A lone tryptophan sits on one strand of our target, a HicB-like antitoxin domain-containing protein, in a site made of strands, loops and a neighbouring helix. The binder is an antibody Fv, numbered sequentially along each chain.

Target sequence: MRDLITTAEIWKEGSMYTSYCPELDIASCGHTQEEARKNLREVIAIQLEETEKLGTLDDLLNESGYTREGNVIKTGKKIVCFEEIRIPVSIQ

Starting heavy and light chains: VH: QVQLVQSGAEVKKPGSSVKVSCKASGYNFLNYVINWVRQAPGQGLEYLGIIDPVVGFTNYNEKFKGRVTITADKSTSTAYMELSSLRSEDTAVYYCARNNQLRPKHAYEKDVWGQGTMVTVSS VL: DVVMTQSPLSLPVTLGQPASISCRSSQSVVNSRGVNYLYWFQQRPGQSPRRLIYQASNRDSGVPDRFSGSGSGTDFTLKISRVEAEDVGVYYCMQNLSFTATFGQGTKLEIK

This is the structural model for those sequences.
């Protein structure tokens, strides 16, 4: 059993929430933000388990930029912040 | 080799229910969503709903919410669509189709449609 | 609800001539990552639908290069550069943003 640390992007699109893991190209959805998050976590877990059964997990992880550090699988991405910024523009 | 095979034609009375099956083969059932679409005679395509077979998430066309139920059985790689309180205007060919909404960068992968199931609602 | 409106609904074409089908959505079908969730389907007489174009402009494998899709946001076009007899059928646009879907009314392409 290992822990995967990765990215979840969650967007409200219309009446639905979509969730996406860009490193793995895995999407899911839900009627709420929490449902979309939960569904994405489950899809990712199942997909990794299936690739392990097929013997292709290491290839997937390497192609996606993951490394193993002890009991953790993660990317080298070091995110420091996310910001909304306001930029006045002179455009039509 | 990739196939969606649907159950056979049905004749139903108004007020009853119908359950159409859609058996997947030749691919990993859990990698794709299943959509259900219908087409009344001489009419266009009409979306019914979607299921993500991994988590069982469904979303329905509001027109049919309350009458349509979509399910999936992972162990048999089969999706089901049940439509209740049938009316004559529900007479249509019902299709299942898979698509690749679960893996957006793999959208190039070919869609697959079932052969269709004719449901006739008549007294 | 996203309404998809096709024009024309009936399209008689002379063999070898170009054809063009318009599809407009009532709302943008572009997701938060800039992808157009717009698709074109062909339904030949007596057959199940088959996808021709995915994400507005990408041709599916095995689809002849005389088919092309273009557009973004709310306005989309399917073009056939030279119509062949096998192109007879009904063409549908579809959007599936937010894990739901809506089809246009369909455009029936016929040979004059």
């Amino acid at each position: 059993m290992r822990d995967l640390i990765t990215t979840a992007e969650i967007w409200k699109e219309g009446s639905m929430y979509t969730s996406y893991c860009p490193e793995l190209d895995i999407a899911s959805c839900g009627h709420t933000q929490e449902e979309a998050r939960k569904n994405l976590r489950e899809v990712i877990a199942i997909q990794l388990e299936e690739t392990e059964k097929l013997g292709t997990l290491d290839d997937l992880l390497n192609e996606s930029g993951y490394t193993r550090e002890g009991n953790v699988i993660k990317t080298g991405k070091k995110i420091v912040c996310f910001e909304e910024i306001r930029i006045p523009v002179s455009i039509q | 080799q990739v196939q969606l095979v649907q159950s056979g034609a049905e004749v139903k009375k108004p007020g009853s229910s119908v359950k159409v099956s859609c058996k997947a083969s030749g691919y990993n059932f859990l990698n794709y969503v299943i959509n259900w679409v219908r087409q009344a005679p001489g009419q266009g395509l009409e979306y019914l709903g979607i299921i993500d077979p991994v988590v069982g998430f469904t979303n329905y066309n509001e027109k049919f919410k309350g009458r349509v139920t979509i399910t999936a059985d992972k162990s048999t790689s089969t999706a089901y669509m049940e439509l209740s309180s049938l009316r004559s205007e529900d007479t249509a060919v019902y299709y299942c189709a898979r698509n690749n909404q679960l893996r957006p960068k793999h959208a190039y992968e070919k869609d697959v449609w079932g052969q269709g199931t004719m449901v006739t609602v008549s007294s | 609800d996203v309404v998809m409106t096709q024009s024309p609904l009936s399209l008689p074409v002379t063999l070898g001539q170009p054809a063009s089908i318009s599809c407009r959505s009532s709302q943008s079908v572009v997701n938060s990552r800039g992808v157009n969730y717009l698709y074109w389907f062909q339904q030949r007489p007596g057959q199940s639908p088959r996808r021709l174009i995915y994400q507005a402009s990408n041709r599916d494998s095995g689809v002849p290069d005389r088919f092309s899709g273009s557009g973004s946001g709310t306005d989309f076009t399917l073009k056939i550069s030279r119509v062949e007899a096998e192109d007879v059928g009904v063409y549908y646009c579809m959007q599936n943003l937010s894990f739901t879907a809506t089809f246009g009314q369909g455009t029936k392409l016929e040979i004059k």

Every structure here, and every gain, loss or lack of change, is a computational estimate rather than a measurement.

## Light 99

How would you sum up the effect of light p.Phe99Trp? Binding is predicted to be enhanced, and this variant becomes the current lead.

In CDR-L3, phenylalanine rests against target Ser28 and Cys29. Tryptophan keeps those contacts, reaches target Ala27 and hydrogen-bonds to target Thr18. Its larger ring, with an NH donor, probably suits this partly polar strand surface.

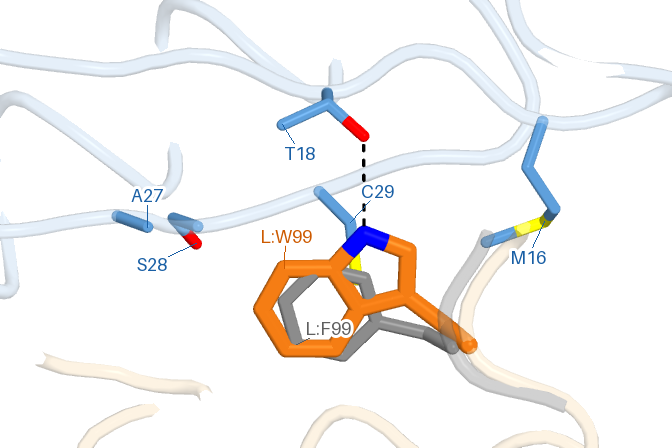
Light p.Phe99Trp is shown with the old side chain gray, the new one orange, and target Met16, Thr18, Ala27, Ser28 and Cys29 blue. Dashes in these pictures mark polar contacts in a single prediction; the description keeps to bonds found in a majority of the models.

## Heavy 105 and light 32

After heavy p.Lys105Arg and light p.Ser32Phe, does the binder attach better? No, it is expected to attach about as before, so the current lead stays.

In CDR-H3, arginine retains lysine's hold on target Asp25 and adds hydrogen bonds to target Tyr20 and the Pro22 backbone. In CDR-L1, phenylalanine lies against target Trp11, as serine does. Extra hydrogen bonds need not help, since polar groups give up water to form them.

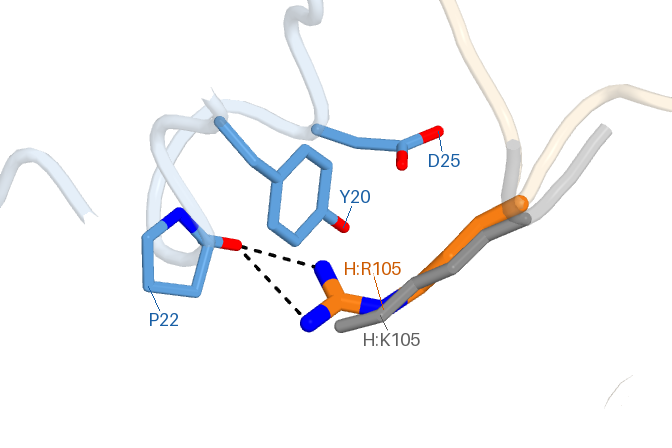
Heavy p.Lys105Arg appears with target Tyr20, Pro22 and Asp25.

## Heavy 52 and 58

Is the variant with heavy p.Asp52Ile and p.Thr58Ser worth pursuing? Yes, it is predicted to bind better, and both edits enter the current lead.

Both CDR-H2 positions make only glancing contact: heavy 52 shifts from target Ser28 and Val43 to Ser28 and Cys29, while heavy 58 stays near target His31. Elsewhere, heavy Asn28 gains a hydrogen bond to target Glu50, and heavy Arg103 bonds to the backbone of target Leu24 and Asp25. Losses include the bond from heavy Asn31 to target Gln47. Removing a charge may let the interface settle differently, though this variant cannot separate the edits.

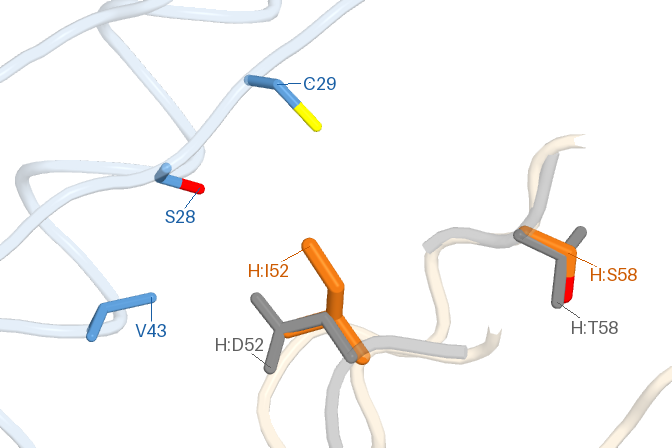
Heavy p.Asp52Ile and p.Thr58Ser appear with target Ser28, Cys29 and Val43.

## Heavy 52 and light 99

What do heavy p.Ile52Thr and light p.Trp99Thr do to affinity? Computed affinity falls sharply, and neither edit is kept.

Heavy Thr52 has no lasting contact. Light Thr99 touches target Ser15 and Met16 but gives up the Thr18 bond and the Ala27 to Cys29 stretch. Light Arg33 also loses its salt bridge to target Glu9. Threonine seems too small to replace the ring, although either edit could contribute.

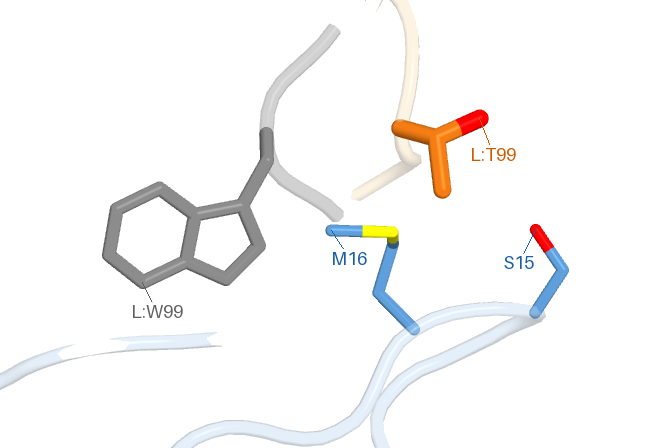
Light p.Trp99Thr appears with target Ser15 and Met16, the old binder overlaid on the new pose.

## Heavy 104 and light 99

Does binding get worse or better with heavy p.Pro104Lys and light p.Trp99Ile? Far worse, by prediction, so the current lead stands.

Before the edits, the CDR-H3 proline nestles against target Tyr20, Asp25 and Ala27, and the tryptophan spans the nearby strands. The variant cannot be placed reliably on the target, so there are no new contacts to interpret. Losing proline's rigidity and tryptophan's breadth are both plausible causes.

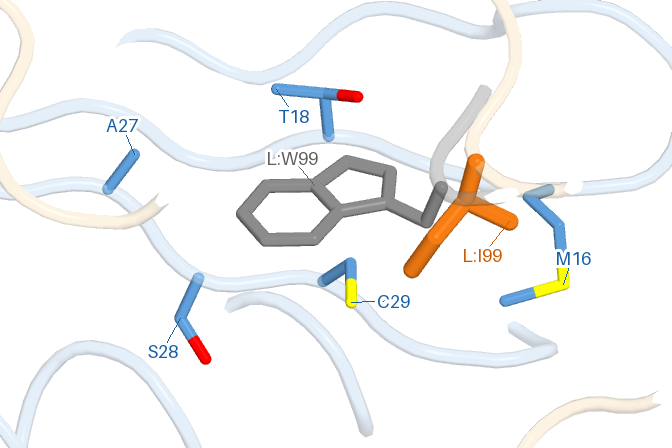
Light p.Trp99Ile appears with target Met16, Thr18, Ala27, Ser28 and Cys29.

## Light 32 and 37

What is the consequence of light p.Ser32Phe with light p.Tyr37Thr? Modelled binding is enhanced, and both edits join the current lead.

Where serine meets target Trp11, phenylalanine now covers Trp11, Glu13, Thr18 and Tyr20, with a backbone hydrogen bond to Glu13. Light Arg33 loses its contacts with target Glu9 and Trp11. Light 37 makes no persistent contact before or after. Because the earlier variant carrying light Phe32 shows no gain, the smaller Thr37 may give the ring room, but the accompanying heavy chains differ too.

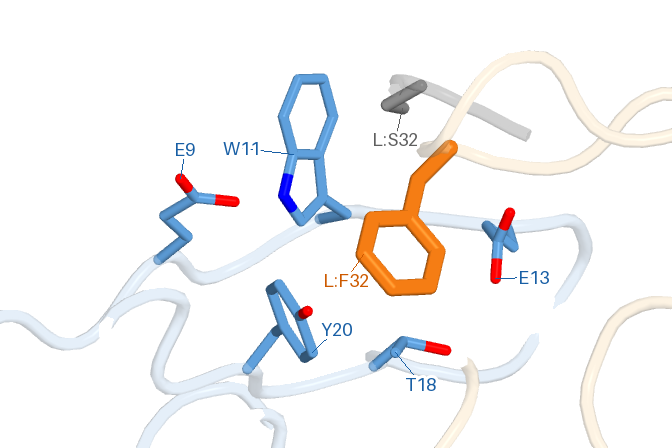
Light p.Ser32Phe appears with target Glu9, Trp11, Glu13, Thr18 and Tyr20.

## Heavy 58

Could you say whether the binder attaches better after heavy p.Ser58Thr? No, predicted attachment is about as before, and serine stays.

Either residue only grazes target His31. Since this edit restores the starting threonine at no clear cost, heavy Ile52 probably accounts for the earlier paired gain.

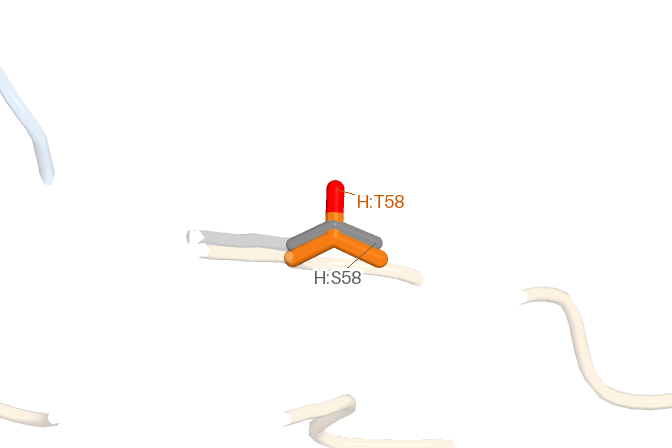
Heavy p.Ser58Thr appears with no target residue near enough to draw.

## Heavy 101 and light 98

Is heavy p.Gln101Val with light p.Ser98Gly worth taking further? Not for binding, which is computed to be essentially unchanged, so we keep the current lead.

Heavy 101, in CDR-H3, brushes target Ala27 either way. In CDR-L3, glycine gives up serine's hydrogen bond to the target Glu13 backbone and most contact with Glu13 and Met16. Those interactions apparently contribute little.

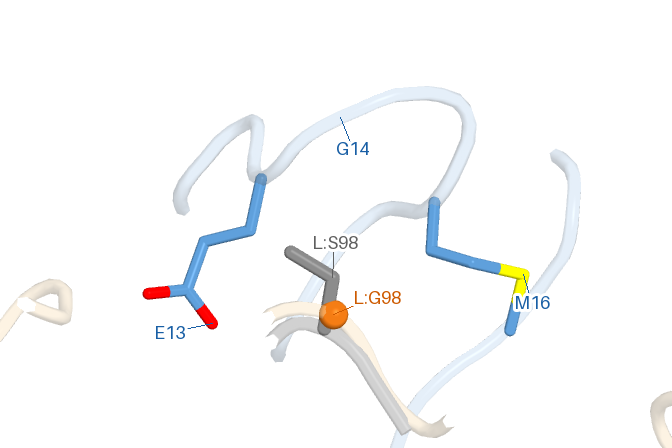
Light p.Ser98Gly appears with target Glu13, Gly14 and Met16.

## Heavy 57 and light 99

How do you judge the effect of heavy p.Phe57Ile and light p.Trp99Ile on affinity? Predicted affinity decreases greatly, and the variant is set aside.

Heavy Phe57, in CDR-H2, lies across target Met16, Cys29, Gly30, His31 and Glu35, whereas isoleucine reaches only His31 and Glu35. Light Ile99 meets just target Thr18, without the hydrogen bond. Branched aliphatic side chains probably cannot cover this surface as rings do, though each edit's share is unknown.

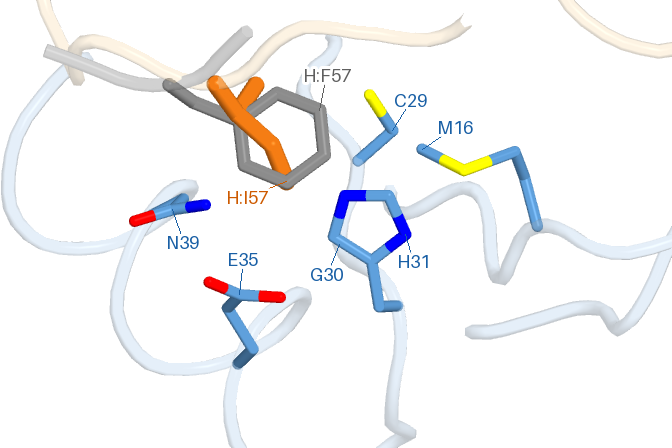
Heavy p.Phe57Ile appears with target Met16, Cys29, Gly30, His31, Glu35 and Asn39.

## Heavy 59 and light 99

Can you tell me which way binding moves with heavy p.Asn59Gly and light p.Trp99Tyr? It is expected to get worse, and the current lead remains.

In CDR-H2, glycine loses asparagine's contact with target Met16 and hydrogen bond to target His31. Tyrosine touches target Thr18 and Cys29 but lacks tryptophan's wider coverage and Thr18 bond. Aromatic character alone may be insufficient, although the glycine could also explain the decline.

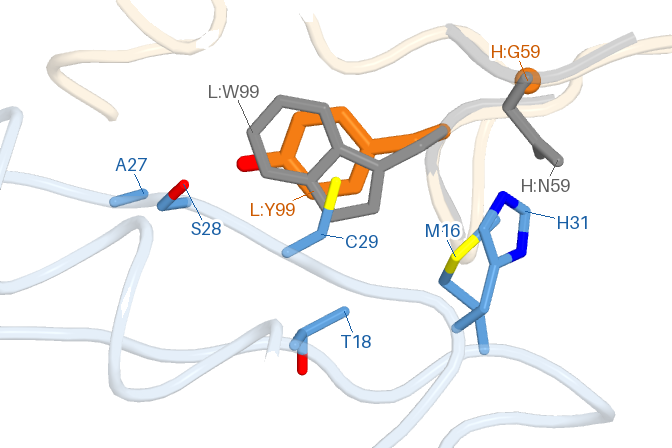
Light p.Trp99Tyr and heavy p.Asn59Gly appear with target Met16, Thr18, Ala27, Ser28, Cys29 and His31.

## Heavy 104 and 106

What, in short, follows from heavy p.Pro104Ile and p.His106Tyr? Modelled binding is reduced, so neither is carried forward.

Isoleucine keeps target Tyr20 and forms a backbone hydrogen bond to target Asp25, but loses proline's close fit against Asp25 and Ala27. Tyrosine forfeits histidine's hydrogen bond to that same aspartate. Together, the edits probably loosen the grip of CDR-H3 on this strand.

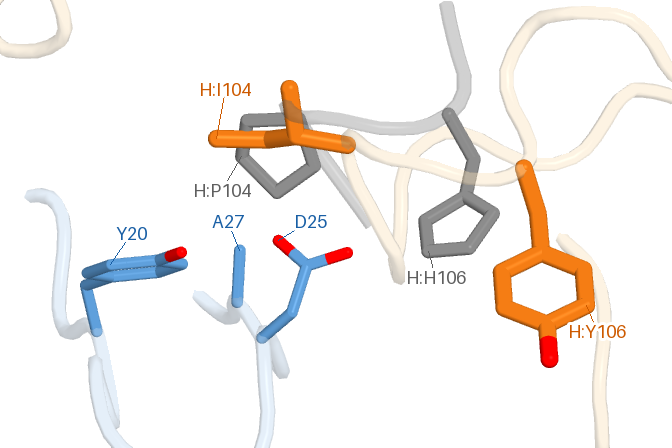
Heavy p.Pro104Ile and p.His106Tyr appear with target Tyr20, Asp25 and Ala27.

## Light 97

Does light p.Leu97Lys make the binder attach better? No, the prediction is much as before, and leucine stays.

Both residues merely skim target Glu13 from CDR-L3. A positive charge near glutamate looks attractive, but no salt bridge appears.

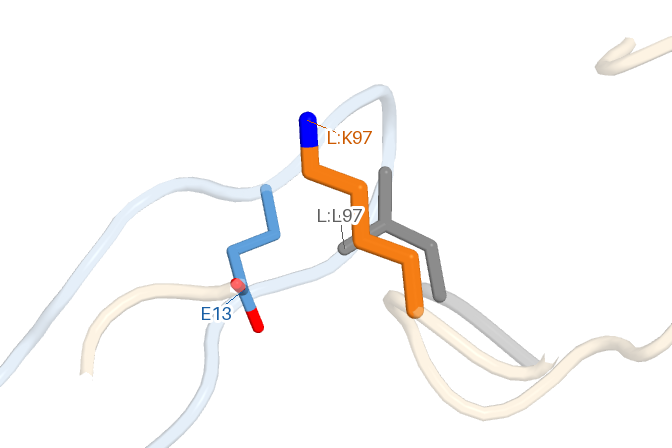
Light p.Leu97Lys appears with target Glu13.

## Heavy 57 and 105

Would you pursue heavy p.Phe57Ala with heavy p.Lys105Arg? No, this variant is predicted to bind worse, and the current lead holds.

Alanine replaces the ring's broad contact with faint touches on target Cys29 and Asn39. Arginine again adds bonds to target Tyr20 and Pro22, while light Phe32 loses target Thr18 and Tyr20. The missing ring is the likelier cause, since this arginine occurs in an earlier neutral pair, but it may also disturb light Phe32.

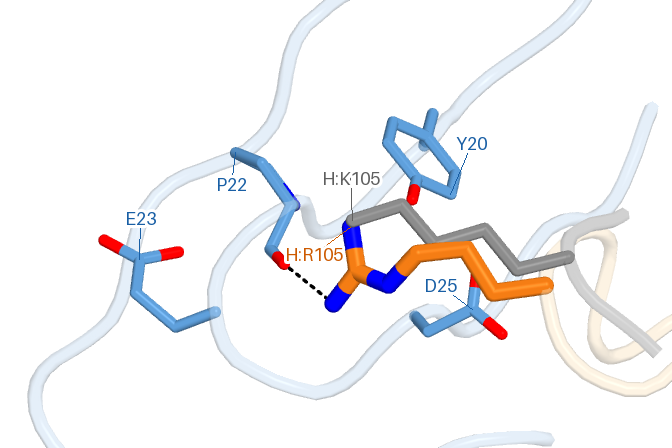
Heavy p.Lys105Arg appears with target Tyr20, Pro22, Glu23 and Asp25.

## Heavy 54 and light 98

How does affinity respond to heavy p.Val54Ala and light p.Ser98Ile? There is no discernible computed effect, and neither edit is adopted.

In CDR-H2, alanine weakens the contact with Ile46 on the target helix, but heavy Leu30 now meets that residue, perhaps compensating. Light Ile98 still touches target Glu13, without serine's hydrogen bond or its contact with target Met16.

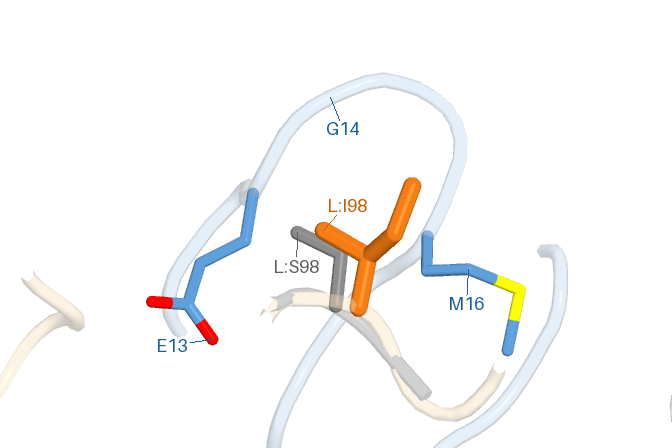
Light p.Ser98Ile appears with target Glu13, Gly14 and Met16.

## Heavy 52

Is binding worse or better with heavy p.Ile52Arg? Much worse, the prediction says, so isoleucine stays.

Isoleucine only brushes target Ser28 and Cys29. Arginine hydrogen-bonds to target Ser28 and the Ala27 backbone, while heavy Pro104 loses contact with target Asp25. These contacts hardly explain so large a drop. Since aspartate also seems less suitable than isoleucine, burying a charge here may be costly, and arginine's bulk may add crowding.

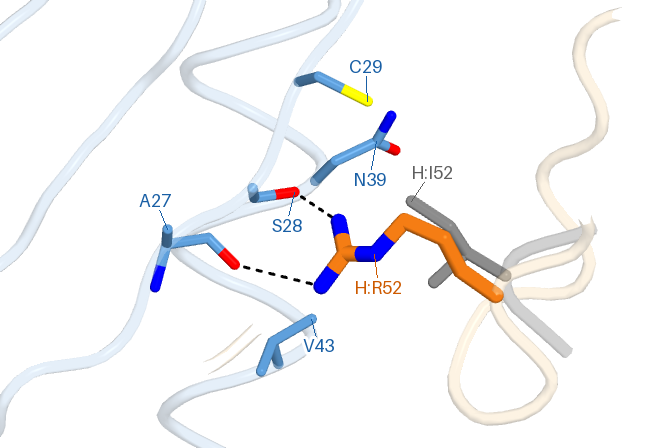
Heavy p.Ile52Arg appears with target Ala27, Ser28, Cys29, Asn39 and Val43.

## What does this target want?

The best design overall carries heavy p.Asp52Ile and p.Thr58Ser with light p.Ser32Phe, p.Tyr37Thr and p.Phe99Trp. It is predicted to bind far better than the start, through a confidently modelled interface.

Its sequence: VH: QVQLVQSGAEVKKPGSSVKVSCKASGYNFLNYVINWVRQAPGQGLEYLGIIIPVVGFSNYNEKFKGRVTITADKSTSTAYMELSSLRSEDTAVYYCARNNQLRPKHAYEKDVWGQGTMVTVSS VL: DVVMTQSPLSLPVTLGQPASISCRSSQSVVNFRGVNTLYWFQQRPGQSPRRLIYQASNRDSGVPDRFSGSGSGTDFTLKISRVEAEDVGVYYCMQNLSWTATFGQGTKLEIK

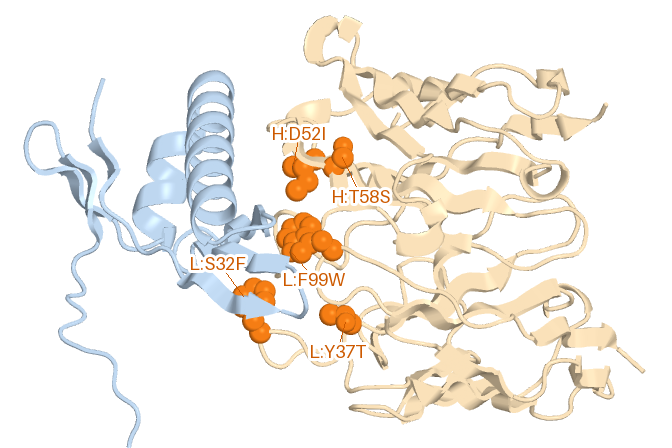
The whole final complex shows the target in pale blue and the binder in pale orange, with side chains that differ from the start as orange spheres.

The predictions favor broad rings over the target's strands: most clearly light Trp99, with its bond to target Thr18, and probably heavy Phe57 beside it. Light Phe32 is favored near target Trp11 and Tyr20 when accompanied by light Thr37. Heavy 52 appears to want an uncharged, hydrophobic side chain. Paired edits also support keeping the rigid heavy Pro104 and hydrogen-bonding heavy His106 against target Asp25, and the polar heavy Asn59 near target His31.

Heavy 54, 58 and 101 and light 97 and 98 tolerate the replacements tried. The predictions argue against shrinking the central rings, placing a charge at heavy 52, or trading a close fit for extra hydrogen bonds.